Researcher: How does an antibody grip a surface where exposed strands mix greasy and charged side chains, next to a helix rich in charge? That is the problem posed by this site on the phage head-tail adaptor from Aneurinibacillus.

The target sequence is: MAEGTVIQPRYLDVIRDAADAAVAKSLVTINGEQKEFPIYRTLVDGYKIRKYIYIQNDTGHITNAVLLDHTGNQLAIKTHNVQKGTDGFVICFELEIKLEVK

The starting antibody Fv is: VH: DVQLQESGPSLVKPSQTLSLTCSVTGDSVARNGWSWIRKFPGNRLEYMGYVDKKGNTYYNPSLKSRISITRDTSKNQYYLDLNSVTTEDTATYYCANQNLFYWGQGTLVTVSA VL: DIVLTQSPATLSVTPGNSVSLSCRASQSIEEDLHWYQQKSHESPRLLIKYADELASGIPSRFRGRGRGTRFRLSINSVETEDFGMYFCQQSYLLPFTFGGGTKLEIK

The two are predicted to dock like this:
């Protein structure tokens, strides 16, 4: 058995659930202007979390997307360079929960 | 291991409400999202909707507000109600988790006079 | 709704040979495409998630690829247990939608 601290699955479960709960909304830059979008849906697969943002009707140049917490702090930033037409467009933040012991 | 099991009547008369139960073991209904899917004769699959861990629902517009998905977290079950059924609702009904990675075995429901 | 078109409708193959199944989406769905196998009187079984990730317990002879609107499922050295229906499913937009299926049958 390896020496030292061994992370148990329960600890990762707690952290994943907290990471999921921290995300409140998104802020997407379209045509140089920031606009708020709700989280369209969340899908979880083990310790991977996918947060989806759906841009249905807006058109134009999408350059940046940000996940925000409940107080407006930035949690994750994703750069884009997409010219959106009339089709619905989905932005996905894929996050994987890992815990390392030093 | 997550296991899902559908239960309910196999025969429903037209105009009645089709009601099915999904019993979940190996996971908590309260902590995740859950879906219903059906497969028509001829192998066409249709996504019906979900209830998420917050209790929010999504329903496929094709079902024209005839659908209701609810849950009972104390029984670790969730439910499908489909109102005003016709013979076109004859299908095998499946419960699944929200991302459709785990499925129940399915239950055939026949709508017939 | 996003339409998924699978081809061919039926694929006849001798065990030991390799096959490739196609799924085309009516708009870009990026990598949000999943593959399922369904045998008679059974529920769908997840094979590939997110275009190319092998699901747990699935043999490595199954391989998915694609992005955007065009996706393929390959089966190297088909075995007798592989015969049945294969469906693709997108999770990009709600409602989730399925392809019409490809039947893999013994030649």
């Amino acid at each position: 058995m390896a020496e030292g601290t061994v992370i148990q699955p329960r600890y990762l479960d707690v952290i994943r659930d907290a990471a999921d709960a921290a995300v409140a909304k998104s802020l997407v830059t379209i045509n140089g202007e920031q606009k708020e979008f709700p989280i369209y849906r969340t899908l979880v697969d083990g310790y991977k979390i996918r947060k989806y943002i759906y841009i249905q009707n807006d058109t134009g140049h999408i350059t940046n997307a940000v996940l925000l917490d409940h107080t407006g702090n930035q949690l994750a930033i994703k750069t884009h360079n997409v010219q959106k037409g009339t089709d619905g467009f989905v932005i996905c933040f894929e996050l994987e929960i890992k815990l390392e012991v030093k | 291991d997550v296991q899902l099991q559908e239960s309910g009547p196999s025969l429903v008369k037209p105009s009645q409400t089709l009601s099915l139960t999904c019993s979940v073991t190996g996971d908590s209904v309260a902590r995740n999202g859950w879906s219903w899917i059906r497969k028509f004769p001829g192998n066409r699959l249709e996504y019906m909707g979900y209830v998420d861990k917050k209790g929010n629902t999504y329903y496929n517009p094709s079902l024209k507000s005839r659908i209701s998905i609810t849950r009972d977290t104390s029984k670790n079950q969730y439910y499908l109600d489909l109102n005003s059924v016709t013979t076109e609702d004859t299908a095998t009904y499946y419960c699944a988790n929200q991302n459709l990675f785990y499925w129940g075995q399915g239950t055939l429901v026949t709508v017939s006079a | 709704d996003i339409v998924l078109t699978q081809s061919p409708a039926t694929l006849s193959v001798t065990p030991g040979n390799s096959v490739s199944l196609s799924c085309r989406a009516s708009q870009s769905i990026e990598e949000d495409l999943h593959w399922y196998q369904q045998k008679s009187h059974e529920s769908p079984r997840l094979l590939i998630k997110y275009a190319d990730e092998l699901a747990s317990g699935i043999p490595s002879r199954f391989r998915g690829r694609g992005r955007g609107t065009r996706f393929r499922l390959s089966i190297n050295s088909v075995e007798t247990e592989d015969f049945g229906m294969y469906f693709c499913q997108q999770s990009y937009l709600l409602p989730f939608t399925f392809g019409g299926g490809t039947k893999l049958e013994i030649k």

Modeller: All the structures and binding changes here come from computation, not experiment. Numbering runs sequentially along each chain, and residues without a VH or VL label belong to the target. At the start, CDR-L3 lies along Tyr40, Arg41 and Val90, CDR-H3 meets Leu43 through Asp45, and CDR-L2 faces Lys48 and Arg50.

Researcher: What does the candidate VL D32V/Y50N do?

Modeller: It is predicted to bind far worse. VL Asp32, in CDR-L1, only grazes target Tyr52, while VL Tyr50, in CDR-L2, rests against target Arg50. The candidate has no reliable pose, so its contacts cannot be read and neither mutation can be singled out. The starting design remains the current lead.

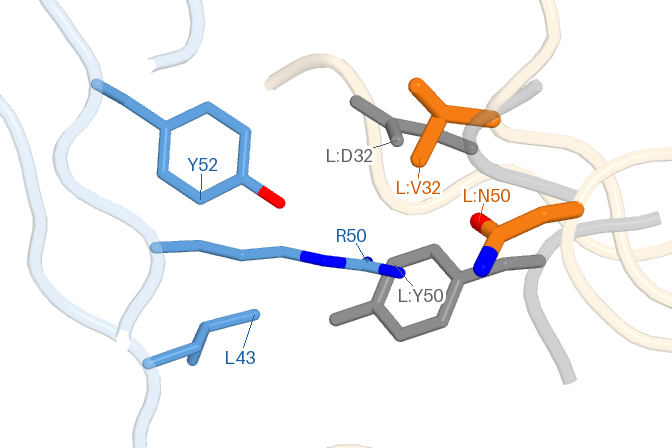
VL D32V/Y50N near target Leu43, Arg50 and Tyr52, with old side chains in gray, new ones in orange and target residues in blue. These views use one predicted model apiece and draw its polar contacts as dashes; the discussion ignores those that don't recur across predictions.

Researcher: What about VH Q98D with VL L93I?

Modeller: The predicted effect is positive, and both carry forward in the current lead. In CDR-H3, VH Asp98 touches Leu43 as the glutamine did. In CDR-L3, VL Ile93 keeps Tyr54 and Val90 but trades Tyr40 for Gly88, while VL Phe96 comes against Arg41. Isoleucine's branching may suit this patch, though the credit belongs to the pair.

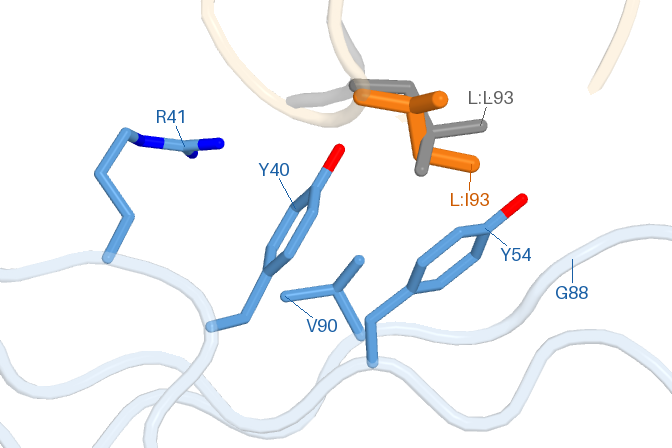
VL L93I with target Tyr40, Arg41, Tyr54, Gly88 and Val90.

Researcher: And VL Q27R, in CDR-L1?

Modeller: The predicted effect is neutral, so the lead stays. VL Gln27 touches Asp87 and hydrogen-bonds to the Gly88 backbone, whereas arginine only brushes this loop. A nearby acid does not guarantee a salt bridge, and the glutamine's bond seems dispensable.

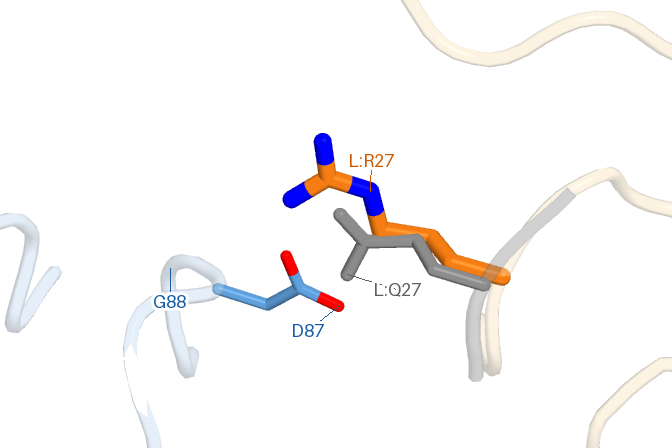
VL Q27R beside target Asp87 and Gly88.

Researcher: How does VH R31H with VL S91Q fare?

Modeller: Predicted binding is about the same, and neither is kept. VH position 31, in CDR-H1, has no stable contact before or after. In CDR-L3, VL Gln91 loses the serine's backbone hydrogen bond to Arg41. VL Tyr92 loses its own bond there but gains contact with Phe89, and VL Leu94 reaches Arg41, so gains may offset losses.

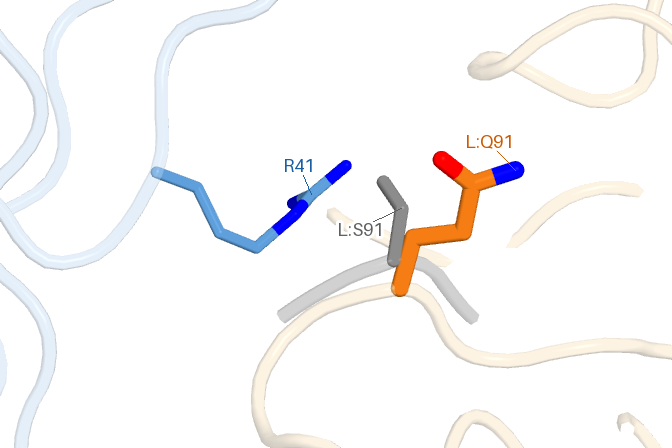
VL S91Q next to target Arg41.

Researcher: What happens with VL Y50R/Y92W?

Modeller: This candidate is predicted to bind worse and is set aside. VL Tyr50 hydrogen-bonds to target Arg50 in the lead. Its replacement forms a salt bridge with target Glu94, but puts positive charge beside Arg50. In CDR-L3, VL Trp92 touches Tyr52 and Val90 yet loses the tyrosine's hydrogen bond to the Val90 backbone. Either change could be costly.

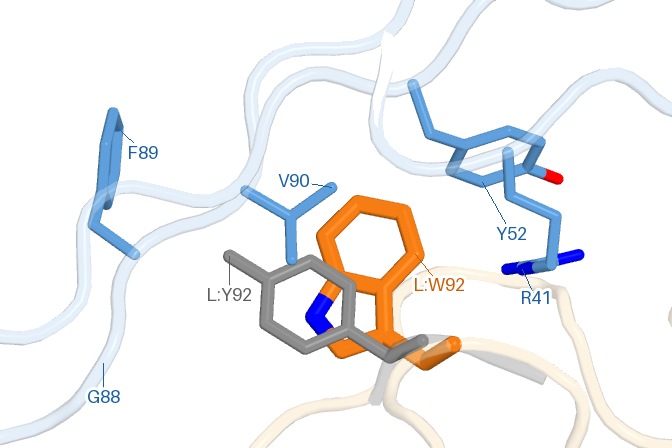
VL Y92W among target Arg41, Tyr52, Phe89 and Val90.

Researcher: And VL Y92F alone?

Modeller: Its predicted effect is negative, so tyrosine stays. Phenylalanine still leans on Val90, but the hydrogen bond to that residue's backbone goes, as does the bond from VL position 92's own backbone to Arg41. Since only a hydroxyl is removed, that group probably helps seat the loop.

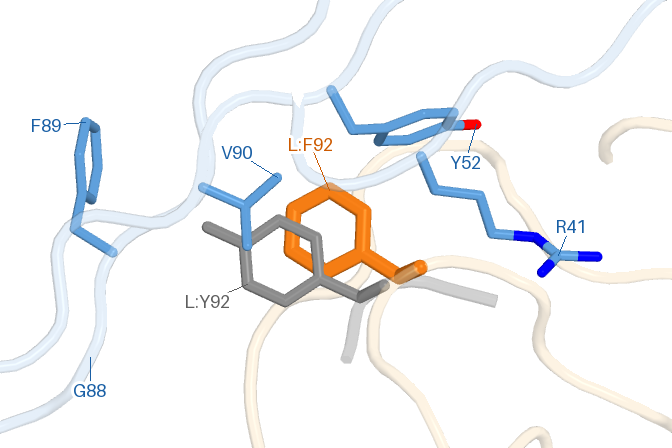
VL Y92F with target Arg41, Tyr52, Phe89 and Val90.

Researcher: What comes of VH Y50K with VL D32E?

Modeller: The pair is predicted to bind better and joins the current lead. One carbon longer than aspartate, VL Glu32 lies against Tyr52 and hydrogen-bonds to it. In CDR-H2, VH Lys50 replaces a tyrosine with no lasting contact and sits near Arg41, a like charge. The gain comes despite losing the VL Glu53 salt bridge to Lys48 and the VL Tyr92 backbone bond to Arg41. Glutamate's reach is the likelier explanation, but it is not isolated here.

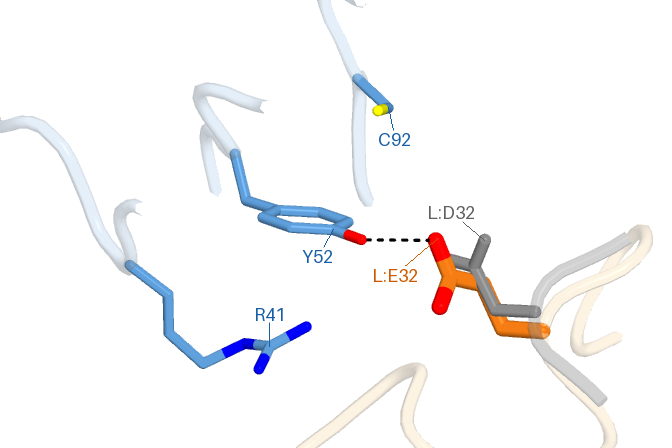
VL D32E near target Arg41, Tyr52 and Cys92.

Researcher: Does VH R31Q/N99S change anything?

Modeller: The predicted effect is negligible, and the lead is unchanged. VH Gln31 removes a like-charge approach to Arg16 on the helix without forming a stable contact. In CDR-H3, VH Ser99 touches Leu43 just as asparagine does, so a smaller polar residue seems tolerated in this setting.

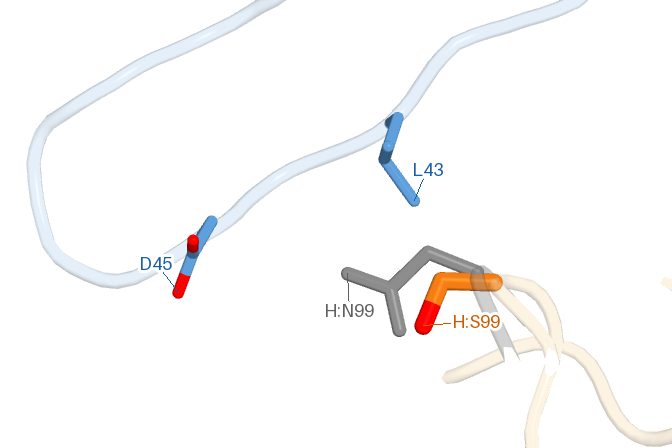
VH N99S beside target Leu43 and Asp45.

Researcher: What about VL F96D, in CDR-L3?

Modeller: The predicted effect is positive, making this the current lead. Where the ring simply rested against Arg41, aspartate forms a salt bridge with it. The acid may also ease the positive charge brought near Arg41 by VH Lys50. Elsewhere, VH Asn99 gains a hydrogen bond to the Val44 backbone and VH Phe101 regains Asp45, although VL Ser91 loses its backbone bond to Arg41.

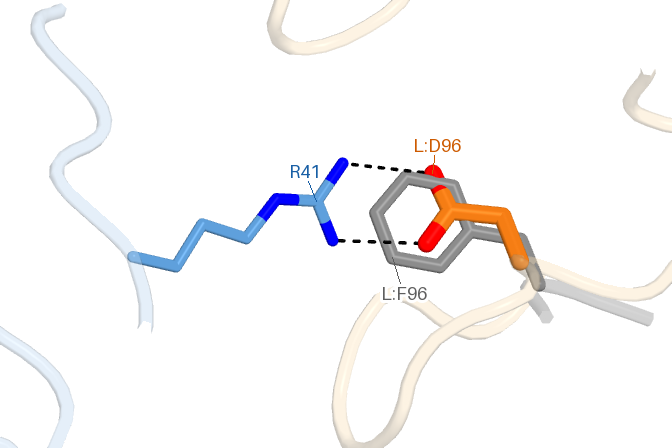
VL F96D facing target Arg41.

Researcher: How does VH N99V compare?

Modeller: It is predicted to bind worse and is dropped. Valine keeps contact with Leu43, but its side chain cannot hydrogen-bond to the Val44 backbone. New salt bridges to Arg41 and Arg50 elsewhere do not compensate. Given the earlier tolerance of serine, this position may prefer a small polar group.

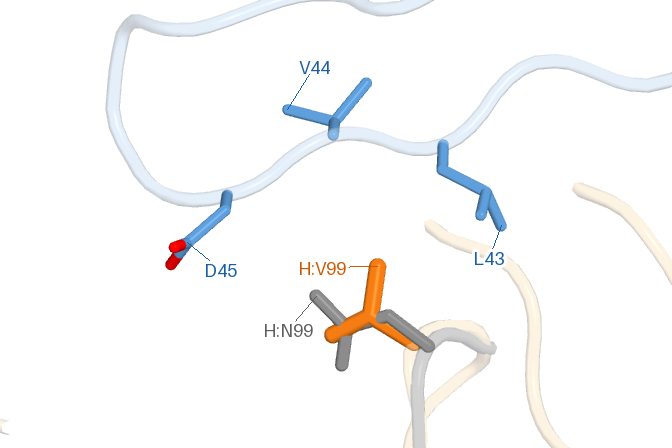
VH N99V with target Leu43, Val44 and Asp45.

Researcher: And VL E32L?

Modeller: The predicted effect is negative, so glutamate remains. Leucine still touches Tyr52 but gives up the hydrogen bond. This single mutation suggests that reaching the ring is not enough, and that the carboxylate matters too.

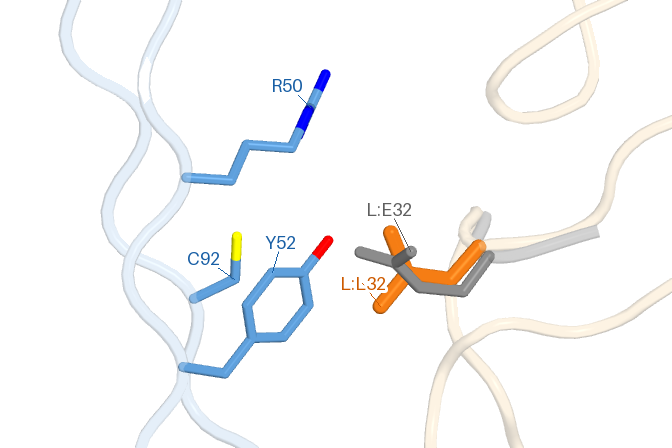
VL E32L near target Arg50, Tyr52 and Cys92.

Researcher: What does VH R31G do?

Modeller: Predicted binding hardly moves, and arginine is retained. In this lead, VH Arg31 forms a salt bridge with Asp17 while lying close to Arg10 and Arg16. Glycine gives up attraction and repulsion together, and they may roughly cancel. That fits the neutral candidates containing histidine or glutamine here.

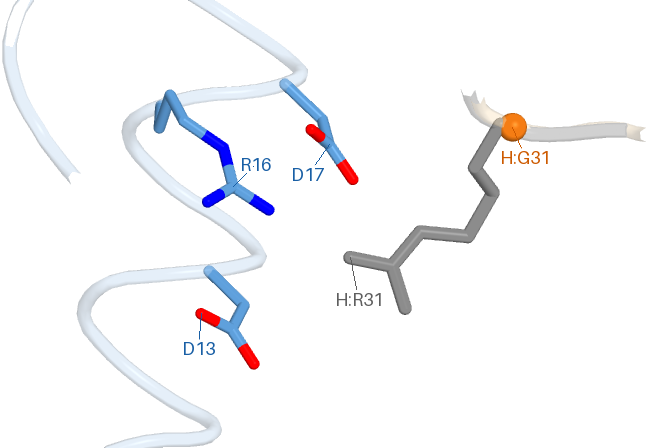
VH R31G opposite target Asp13, Arg16 and Asp17.

Researcher: What is the outcome for VL Y50I/Y92F?

Modeller: The predicted effect is strongly negative, and the lead stands. VL Ile50 and VL Phe92 keep touching target Arg50 and Val90 respectively, but each loses its hydrogen bond. Added salt bridges from VL Glu31 and VL Glu32 to Arg50 do not rescue them. VL Y92F alone costs less, hinting that VL Tyr50 matters too, though that comparison involves an earlier lead.

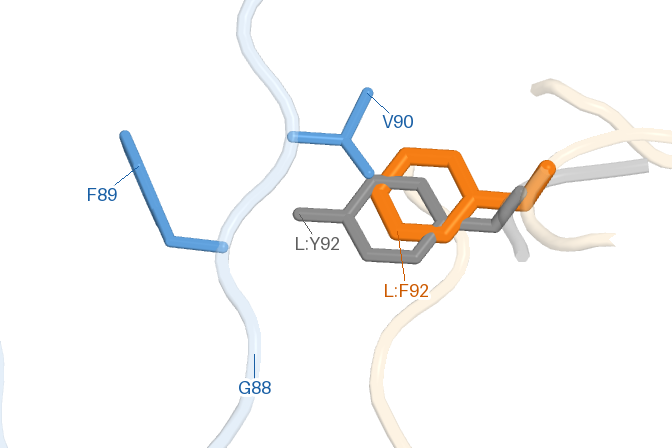
VL Y92F beside target Gly88, Phe89 and Val90.

Researcher: And VL L94A, in CDR-L3?

Modeller: That candidate is predicted to bind much worse and is not kept. VL Leu94 nestles against Tyr40 and Arg41, with a hydrogen bond from its backbone to Tyr40. Alanine yields no trustworthy pose. A methyl group may be too small to support the loop there.

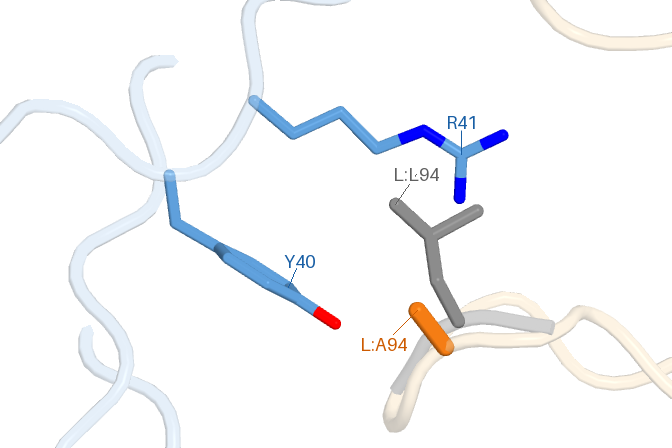
VL L94A laid onto the earlier design's pose, with target Tyr40 and Arg41.

Researcher: What about VL L94V?

Modeller: Here too the predicted effect is large and negative, so leucine stays. Valine preserves the backbone bond and touches both Tyr40 and Arg41, so the contacts do not explain the drop. Taken with alanine, it suggests that leucine's length and shape matter.

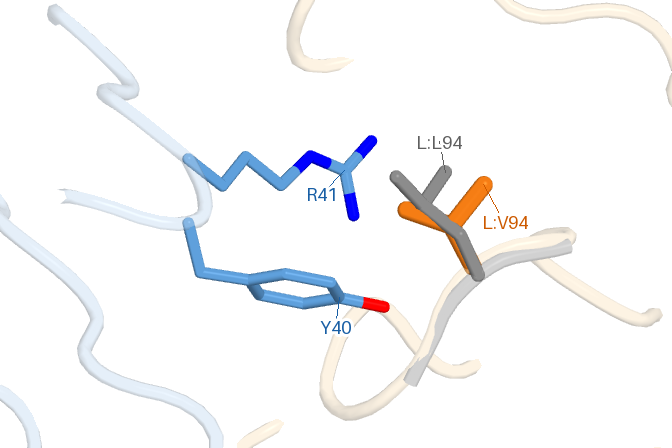
VL L94V against target Tyr40 and Arg41.

Researcher: How does VL E30R/Y50L fare?

Modeller: It is predicted to bind far worse, and neither mutation carries forward. In CDR-L1, VL Glu30 only skims Phe89 and Val90. Arginine there hydrogen-bonds to the Val90 backbone while VL Tyr92 loses that bond, possibly through competition. VL Leu50 keeps contact with target Arg50 but cannot hydrogen-bond to it. The two effects cannot be separated.

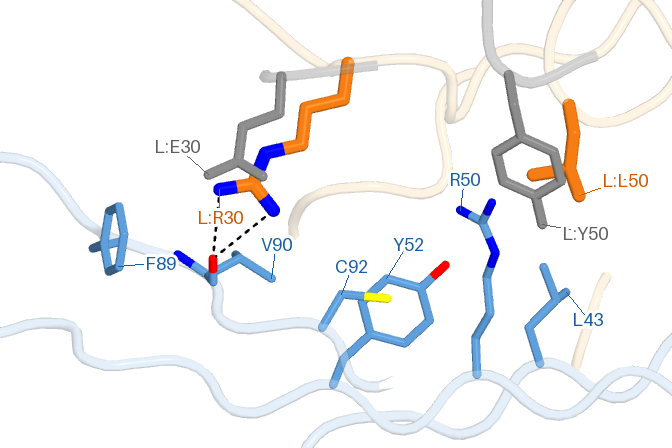
VL E30R/Y50L with target Arg50, Tyr52, Phe89 and Val90.

Researcher: And VH N99A with VL Y92A?

Modeller: The predicted effect is negative, leaving the lead in place. VH Ala99 scarcely reaches Leu43, and VL Ala92 only brushes Tyr40, Tyr52 and Val90. The hydrogen bonds to the Val44 and Val90 backbones both disappear. This agrees with the single mutations at these positions, without showing each one's share.

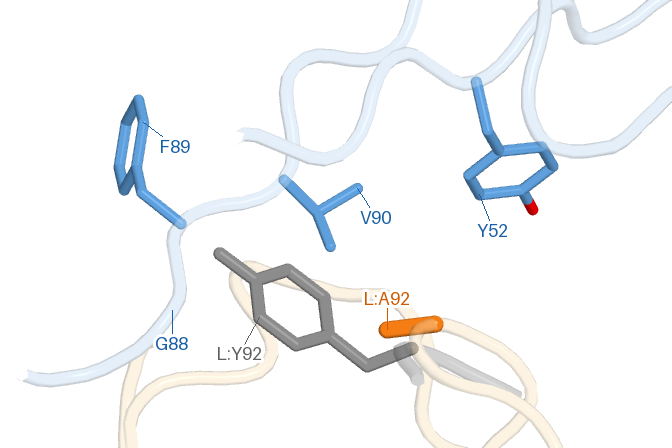
VL Y92A near target Tyr52, Gly88, Phe89 and Val90.

Researcher: Which design comes out best overall?

Modeller: The one carrying VH Y50K/Q98D and VL D32E/L93I/F96D. It is predicted to bind far better than the start, with a confidently modelled interface.

Its sequence is: VH: DVQLQESGPSLVKPSQTLSLTCSVTGDSVARNGWSWIRKFPGNRLEYMGKVDKKGNTYYNPSLKSRISITRDTSKNQYYLDLNSVTTEDTATYYCANDNLFYWGQGTLVTVSA VL: DIVLTQSPATLSVTPGNSVSLSCRASQSIEEELHWYQQKSHESPRLLIKYADELASGIPSRFRGRGRGTRFRLSINSVETEDFGMYFCQQSYILPDTFGGGTKLEIK

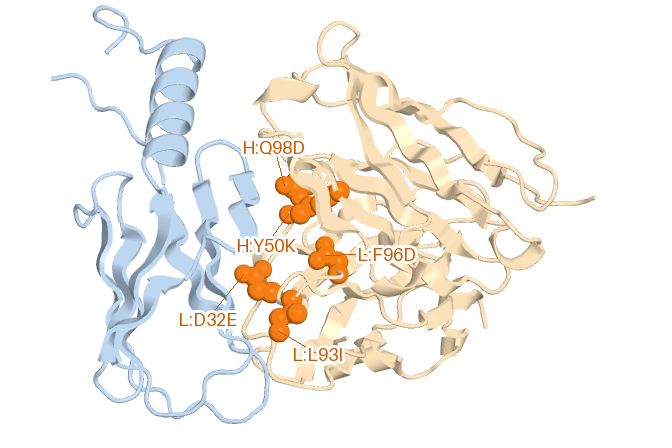
The whole final complex, with the target in pale blue, the binder in pale orange and side chains that differ from the start as orange spheres.

Researcher: So what does this target want from a binder?

Modeller: The predictions favor close-fitting side chains along the strands, with well-placed polar groups. CDR-L3 carries much of the interface: tyrosine at VL 92 for the Val90 backbone, leucine at VL 94 against Tyr40 and Arg41, and aspartate at VL 96 to pair with Arg41. Around it, they favor glutamate at VL 32 for Tyr52 and a small polar residue such as asparagine at VH 99, by Leu43 and Val44. Tyrosine at VL 50 looks important for target Arg50, although it is only ever replaced alongside another mutation. Likewise, VL Ile93, VH Asp98 and VH Lys50 are supported only as members of pairs.

VH 31 and VL 27 appear tolerant. The changes to avoid are shortening VL Leu94, replacing either of those VL tyrosines, and putting purely hydrophobic side chains at VL 32 or VH 99. In these predictions, extra salt bridges elsewhere do not make up for losing the hydrogen-bonding side chains that fit the strands.